Nanobody variants against an MqsR family toxin

The target is a type II toxin-antitoxin system MqsR family toxin from Pseudomonadota.

Target sequence: MPVKRRPHHDLARVKAKFATTDTLEATSTAIRNARDLGYSLLDIVAAVQALQHRDFVKSETAHSPPNSKVWHDTYNLAWDERFLYLKFAGETLIDVVLTSFKEVNND

Starting nanobody, numbered sequentially along the chain: QLQLVESGGGLVQAGGSMRLSCAASGSDADDLMGWHRQAPGKQRELVAAIIPELTLYDDSVKGRFTISRDNTKNTVYLQMNSLKVEDTAVYYCARLDLSTGRRFYWGQGTQVTVSS

This is the structural model for those sequences.
Amino acid sequence: MPVKRRPHHDLARVKAKFATTDTLEATSTAIRNARDLGYSLLDIVAAVQALQHRDFVKSETAHSPPNSKVWHDTYNLAWDERFLYLKFAGETLIDVVLTSFKEVNND
Amino acid sequence: QLQLVESGGGLVQAGGSMRLSCAASGSDADDLMGWHRQAPGKQRELVAAIIPELTLYDDSVKGRFTISRDNTKNTVYLQMNSLKVEDTAVYYCARLDLSTGRRFYWGQGTQVTVSS
Repeated sequence: MPVKRRPHHDLARVKAKFATTDTLEATSTAIRNARDLGYSLLDIVAAVQALQHRDFVKSETAHSPPNSKVWHDTYNLAWDERFLYLKFAGETLIDVVLTSFKEVNND
Repeated sequence: QLQLVESGGGLVQAGGSMRLSCAASGSDADDLMGWHRQAPGKQRELVAAIIPELTLYDDSVKGRFTISRDNTKNTVYLQMNSLKVEDTAVYYCARLDLSTGRRFYWGQGTQVTVSS
């Protein structure tokens, strides 16, 4: 299972893509999880802009279902009093989406 | 020690303008600074934020509110124009230290009341 120690989706370009609530592409699950924590779409955008390379955890290809073209970039971000899990998934920057926005170890 | 002091709140008629200030001791110019508001019975919500190369606004305030930063004074401002009754809330300044990054630092809040 391919795993990388650097983001597949360049962080600076992901931040540029998701710089406004209009350009934010996130799954309904990610948005709902954020709302349950008290965060709006604008909060999600602000959290994405706060990401730094030191927050990167791993990059790996999709495995449910397996797809070697789809890469999942995972970050952990200290944000307010929480420790957040953010995940970006896609083949390229054109189709990358925020698929997870939740507390670490919170299902 | 990091401290945030808000000022500029008060009573204003709808359609009016008001400027909020947030003085941040010990802050870094690279920090994320923002304004949140909390109306009675509602959750605190982010209204505007500023980082070195980007300003962010909630859709409900775009075109009416402007966030700015004066790095020589370590102060962040929120200029609020065309105020509506719906803007009535306690406004909080917040700071996230991006260099050590982990905690928001919050001010005590300043009341903004917009009367019709």

Every structure and binding effect described here is computed rather than measured.

The first mutant carries Leu56→Ile in CDR2, where the leucine rests on the target's helical residues Val45 and Ala46. It is likely a far poorer binder than the starting design. No reliable pose emerges. Since the two side chains are equally large and both hydrophobic, shape is probably what matters.

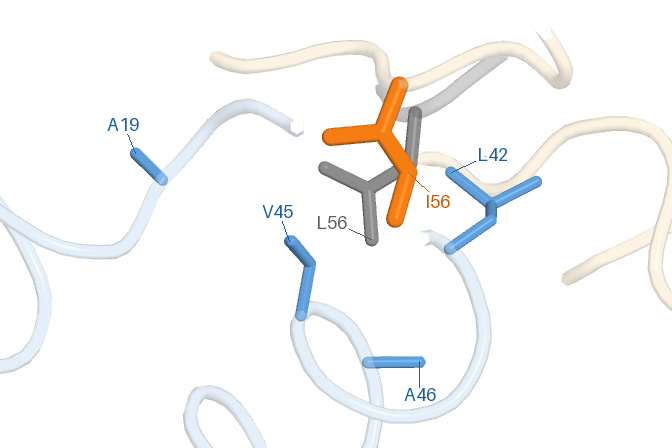
Leu56→Ile, with the old side chain gray, the new one orange, and target residues Ala19, Leu42, Val45 and Ala46 blue. Each close-up shows one of several predicted models, with close polar atoms joined by dashes; some don't hold up in repeat predictions, and the text doesn't count them.

Leu56→Val shortens the same side chain over target Val45 and Ala46. Incorporating it is predicted to reduce affinity sharply, again without a dependable pose. Valine and isoleucine both branch next to the backbone, and this patch may need leucine's more distant branching.

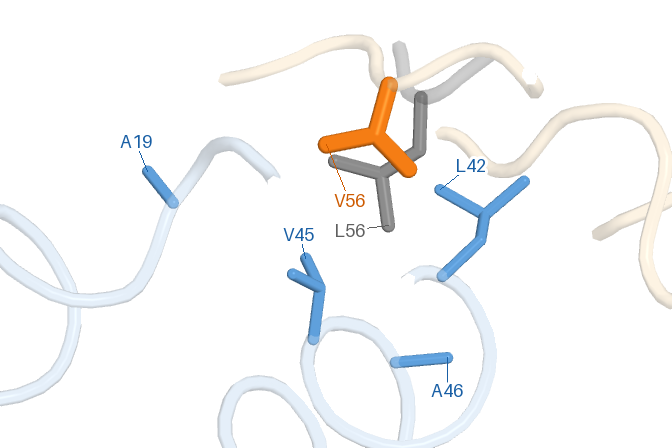
Leu56→Val beside target Ala19, Leu42, Val45 and Ala46.

Leu54→Gln/Asp58→Ser changes a CDR2 leucine lying against target Ala19 and Gln49, and an aspartate that grazes target Leu42. When this pair goes into the binder, predicted affinity falls steeply. The binder cannot be placed with confidence. Lost hydrophobic packing is plausible, but either mutation could be responsible.

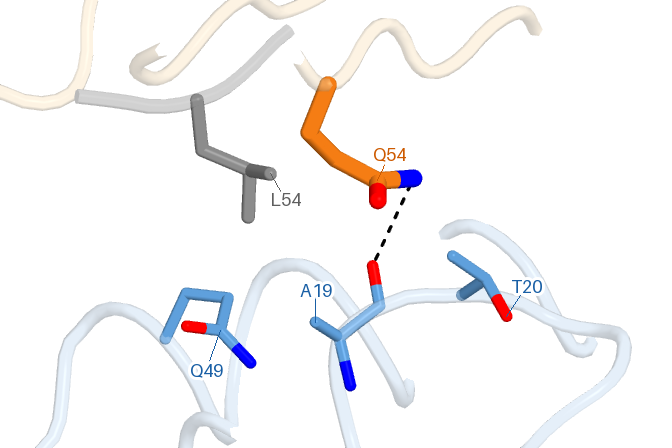
Leu54→Gln near target Ala19, Thr20 and Gln49.

Phe104→Val removes a CDR3 ring that sits against target Trp79 and Asp80. With it, the binder's modelled hold on the target loosens greatly. No convincing arrangement results, perhaps because valine is too short to cover the tryptophan.

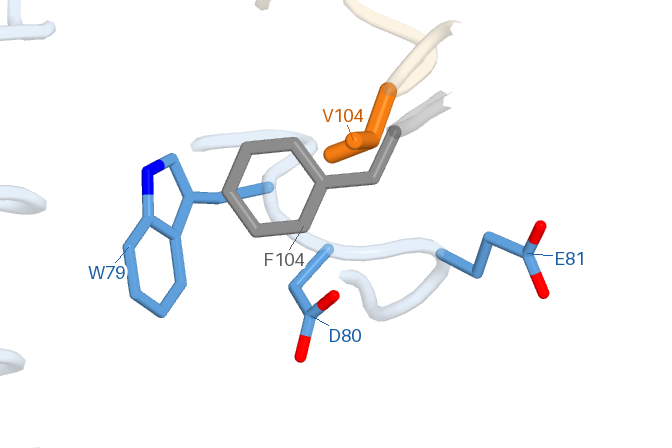
Phe104→Val with target Trp79, Asp80 and Glu81.

Leu54→Val trims the side chain that meets target Ala19 and Gln49. The predicted complex seems more tightly bound, and this mutant becomes the parent, the design on which further mutations are made. Valine keeps the packing against Gln49 but not Ala19, so the contacts do not explain the gain.

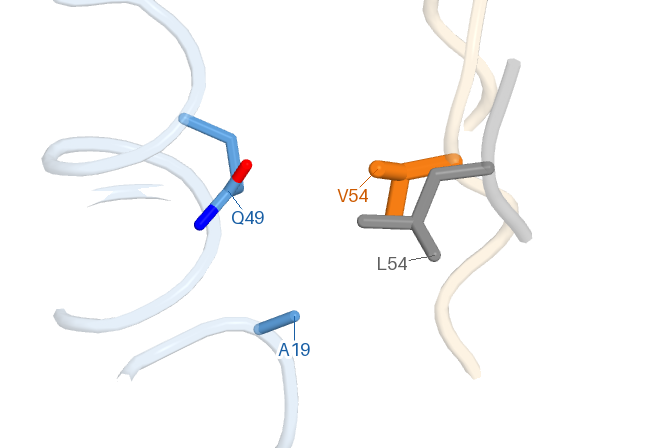
Leu54→Val next to target Ala19 and Gln49.

Leu32→Asn alters CDR1, where the parent's leucine touches target Ala46 and Trp79. The mutant is likely a much weaker binder than the parent. Its pose is uncertain; a polar amide would presumably give up water here without finding good hydrogen-bond partners.

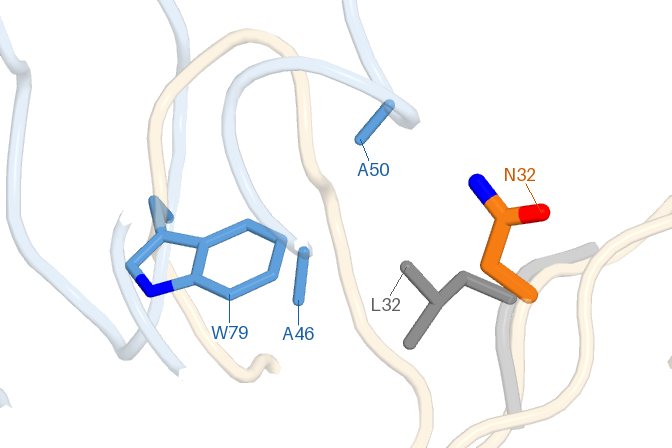
Leu32→Asn laid onto the parent's pose, with target Ala46, Ala50 and Trp79.

Phe104→Trp enlarges the ring lying against target Trp79 and Asp80. Incorporating it is expected to reduce affinity. The new ring meets the same residues, so the contacts offer no clear cause, though the bulkier indole may fit less comfortably.

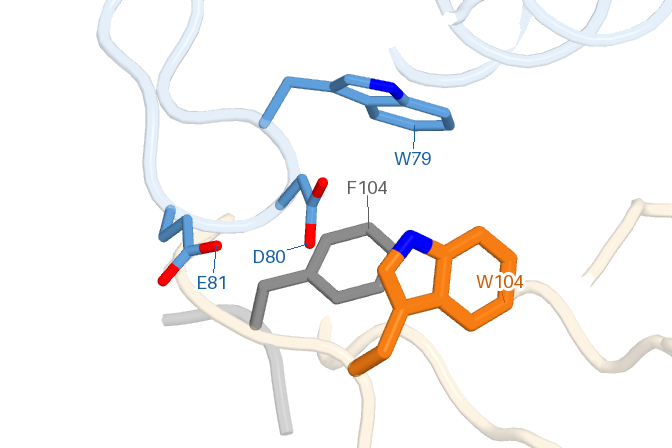
Phe104→Trp beside target Trp79, Asp80 and Glu81.

Val54→Asp puts a charge where the valine leans on target Gln49. With this mutation in the binder, computed affinity drops sharply, and no trustworthy pose remains. The cost of partly burying a carboxylate is one possible reason.

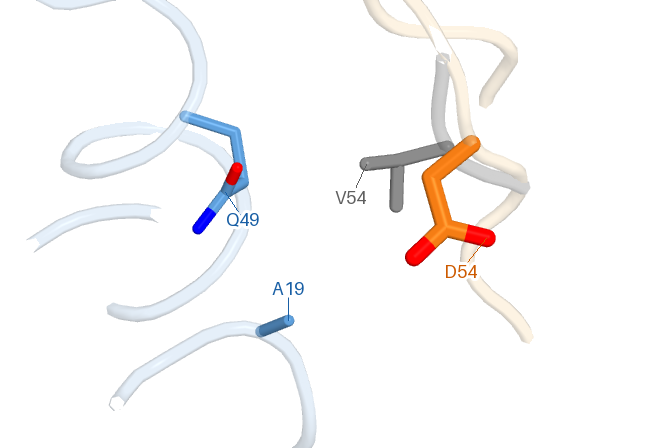
Val54→Asp laid onto the parent's pose, near target Ala19 and Gln49.

Tyr57→Trp enlarges a CDR2 residue that only brushes target Leu42. The binder's predicted hold loosens markedly, and its placement becomes uncertain. So light a contact hardly explains this; the larger ring may disturb the binder's own structure around Leu56.

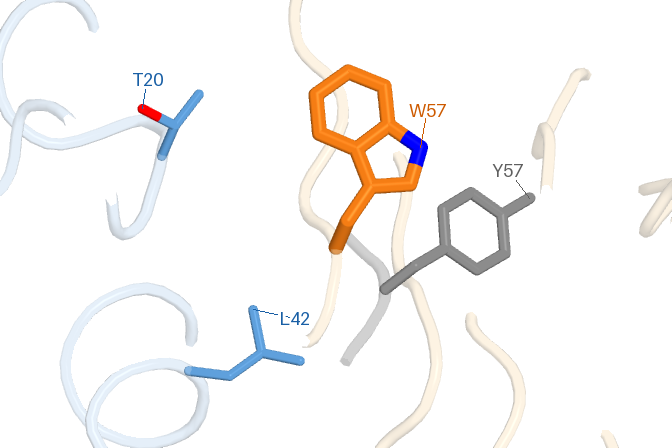
Tyr57→Trp with target Thr20 and Leu42.

Leu96→Tyr/Gly101→Ser changes CDR3, where the leucine lies on target Trp79 and the glycine has no lasting target contact. The modelled complex seems far more tightly bound, and this mutant becomes the parent. Tyr96 keeps the Trp79 contact, reaches target Ala50 and hydrogen-bonds to the backbone of target Ala78. Nearby, binder Leu98 now meets target Gln52, and binder Arg102 hydrogen-bonds to the backbone of target Ala50. Tyrosine's ring and hydroxyl plausibly suit a nonpolar site bordered by exposed backbone. Ser101 still makes no steady contact but could shape the loop, so the credit belongs to the pair.

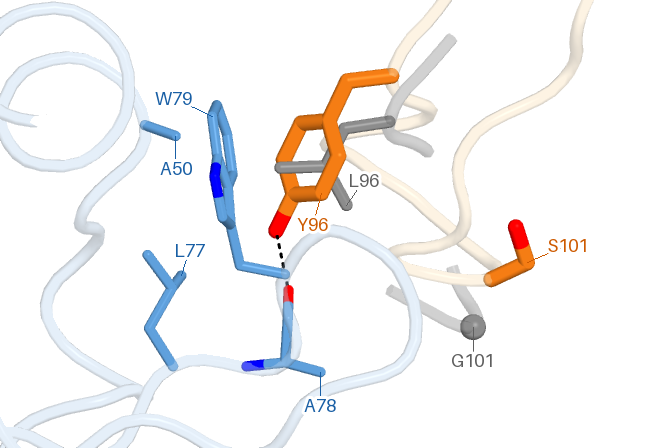
Leu96→Tyr/Gly101→Ser with target Ala50, Leu77, Ala78 and Trp79.

Phe104→Leu substitutes an aliphatic side chain for the ring on target Trp79 and Asp80. The result is likely a far poorer binder than the parent. Leucine retains only Asp80. Although binder Tyr96 gains packing against target Ala78, the newly acquired contacts of binder Leu98 and Arg102 disappear, suggesting that the ring helps seat the rest of CDR3.

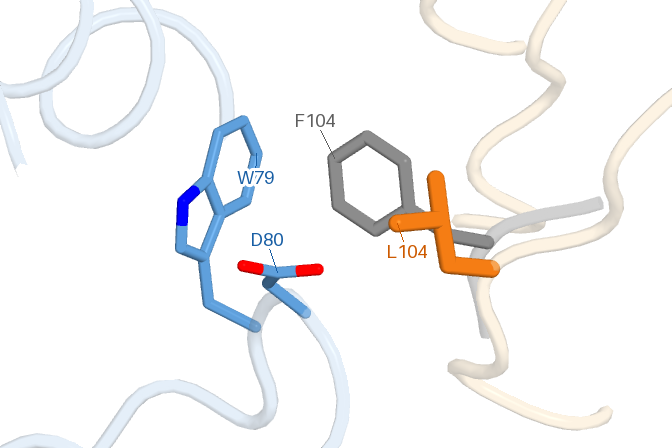
Phe104→Leu beside target Trp79 and Asp80.

Ile51→Asn replaces a CDR2 side chain resting against target Gln49. Incorporating it is predicted to lower affinity. Asparagine scarcely reaches Gln49, and although binder Val54 settles against that residue, this apparently does not make up for the isoleucine's nonpolar surface.

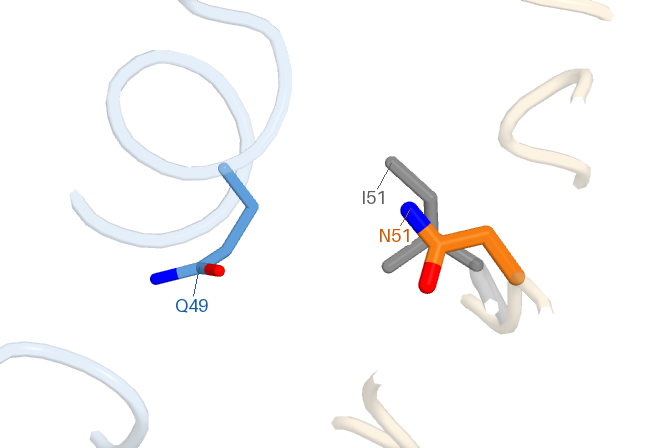
Ile51→Asn next to target Gln49.

Phe104→Met puts a flexible chain in place of the ring contacting target Trp79 and Asp80. When it goes into the binder, predicted affinity falls. Methionine keeps Asp80 but loses Trp79, and binder Leu98 parts from target Gln52. As with leucine, hydrophobicity alone seems insufficient.

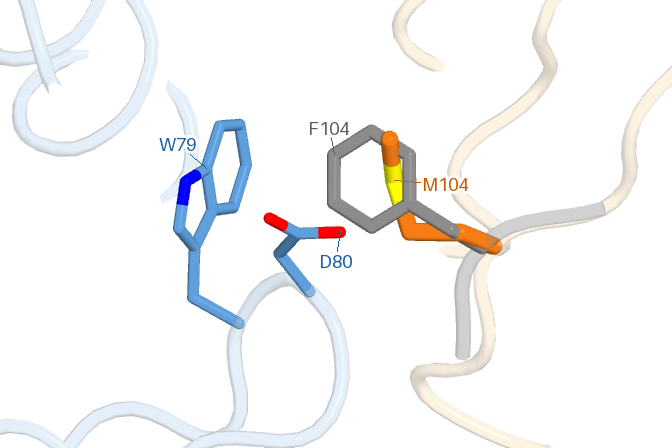
Phe104→Met with target Trp79 and Asp80.

Arg102→Asp reverses a CDR3 charge. The arginine forms a salt bridge with target Asp55, hydrogen-bonds to target Gln52 and the Ala50 backbone, and lies against the similarly charged target Arg54. With the mutation, the modelled hold loosens greatly, and no reliable pose is found. Any relief of repulsion from Arg54 is probably outweighed by losing those bonds and bringing a negative charge near Asp55.

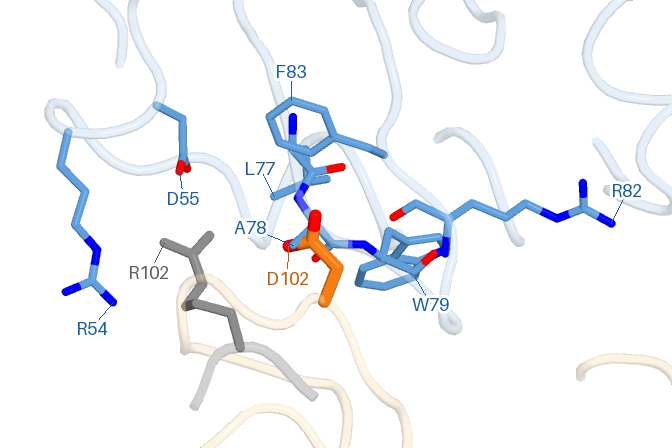
Arg102→Asp laid onto the parent's pose, among target residues including Arg54, Asp55, Ala78 and Trp79.

Tyr57→Ile/Phe104→Trp alters both the tyrosine skimming target Leu42 and the ring on target Trp79 and Asp80. The computed complex seems more loosely bound. Both new residues keep their predecessors' contacts, which leaves the cause unclear. Trp104 was unfavorable alone in an earlier parent and may account for the decline.

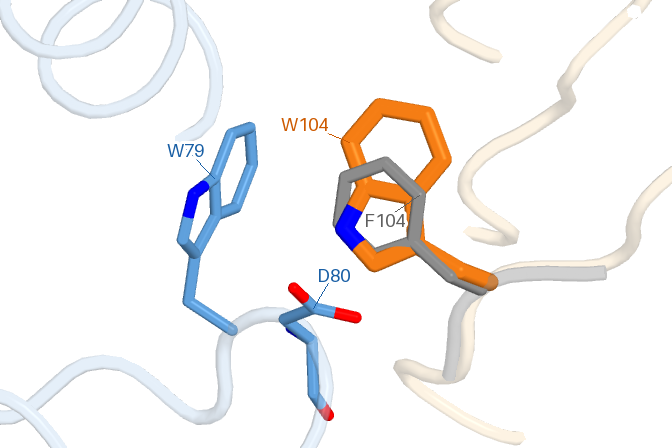
Phe104→Trp near target Trp79 and Asp80.

Tyr57→Phe/Asp58→Ile removes a hydroxyl and a charge from neighbors that each graze target Leu42. This is likely a much poorer binder than the parent, with no dependable pose. Such marginal contacts do not explain the loss; one or both residues may support the conformation of CDR2.

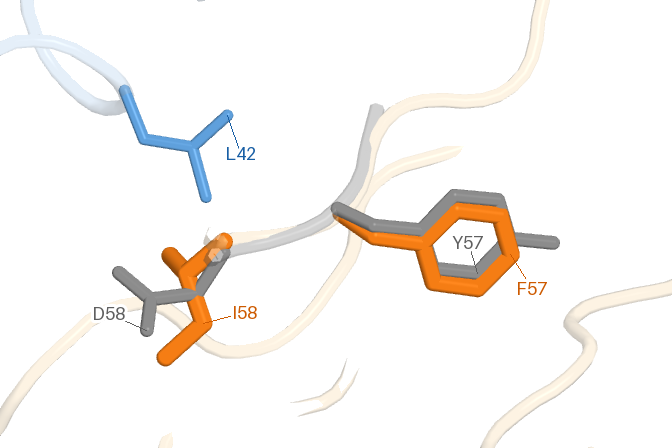
Tyr57→Phe/Asp58→Ile laid onto the parent's pose, beside target Leu42.

Leu98→Met changes a CDR3 residue that lies against target Ala50 and Gln52 and makes a backbone hydrogen bond to target Arg54. Incorporating it is predicted to boost affinity, and the mutant becomes the parent. Met98 keeps these contacts and adds a backbone hydrogen bond to Gln52. Its unbranched side chain may let the loop settle closer.

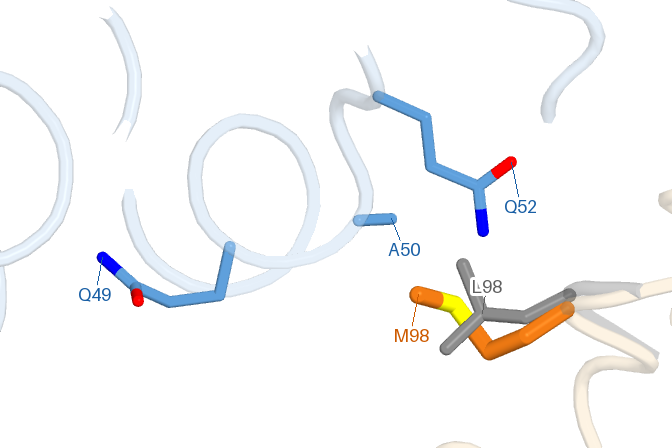
Leu98→Met with target Gln49, Ala50 and Gln52.

Ser99→Gly removes the side chain of a CDR3 residue whose backbone hydrogen-bonds to target Arg54. With it in the binder, predicted affinity holds about level, and the parent is retained. The backbone bond survives, which probably explains the tolerance, although binder Arg102 loses its hydrogen bond to target Gln52.

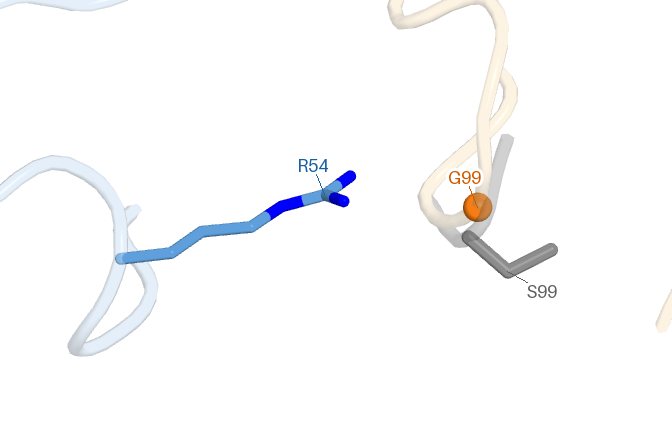
Ser99→Gly next to target Arg54.

Val54→Leu restores the starting residue where valine now only skims target Ala19 and Gln49. The binder's modelled hold is essentially unchanged, so the parent keeps valine. Leucine presses against both residues, but binder Leu56 loses target Leu42 and binder Arg102 loses its bond to target Gln52. These changes may cancel, and valine's earlier advantage seems to depend on the surrounding sequence.

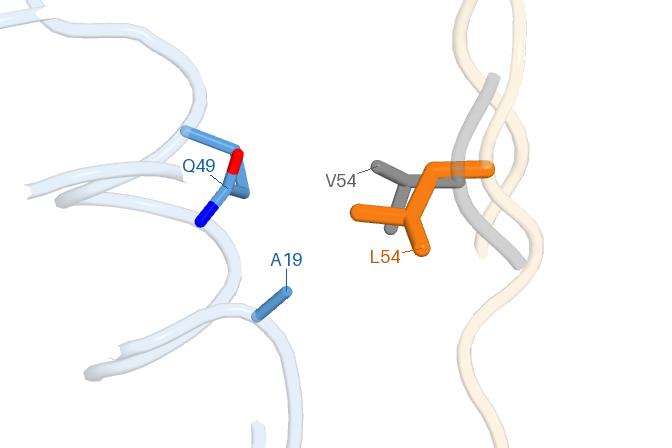
Val54→Leu beside target Ala19 and Gln49.

The best design in the series carries Leu54→Val/Leu96→Tyr/Leu98→Met/Gly101→Ser. It is predicted to bind far better than the start, and its interface is modelled with confidence.

Final sequence: QLQLVESGGGLVQAGGSMRLSCAASGSDADDLMGWHRQAPGKQRELVAAIIPEVTLYDDSVKGRFTISRDNTKNTVYLQMNSLKVEDTAVYYCARYDMSTSRRFYWGQGTQVTVSS

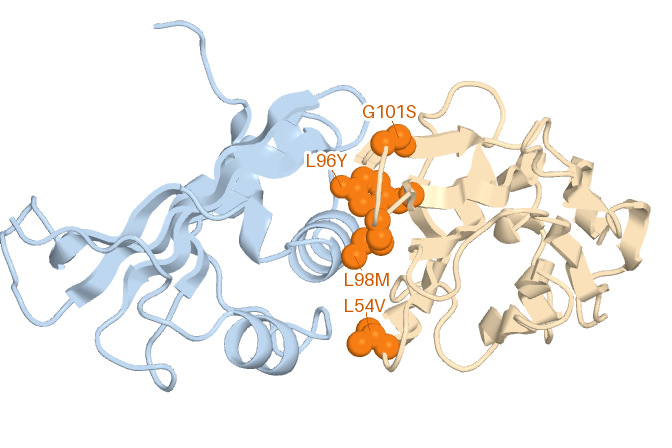
The whole final complex, with the target pale blue, the binder pale orange and the side chains that differ from the start as orange spheres.

The predictions favor a binder that covers the target's helical face from Leu42 to Ala50 with nonpolar side chains. That means leucine at binder position 56 against target Leu42, Val45 and Ala46, leucine at 32 against target Ala46, isoleucine at 51 against target Gln49, and valine or leucine at 54. Around target Trp79 they favor aromatic rings: phenylalanine at binder position 104 and tyrosine at 96, the latter introduced only alongside Ser101. Toward target Gln52, Arg54 and Asp55 they favor a flexible methionine at binder position 98, backbone hydrogen bonds from 98 and 99, and the long, positive arginine at 102.

The final model also places the binder's framework Leu46 against target Leu42 and Asp43, with salt bridges from binder Lys62 to target Asp22 and from binder Arg103 to target Glu81, though no mutant tests their importance.

Within the binder, the predictions argue against isoleucine or valine at 56, asparagine at 32 or 51, aspartate at 54 or 102, and either a nonaromatic side chain or a larger ring at 104. Positions 57 and 58 also call for caution: they hardly touch the target, yet every mutant that alters them, mostly alongside another mutation, is predicted to bind less well.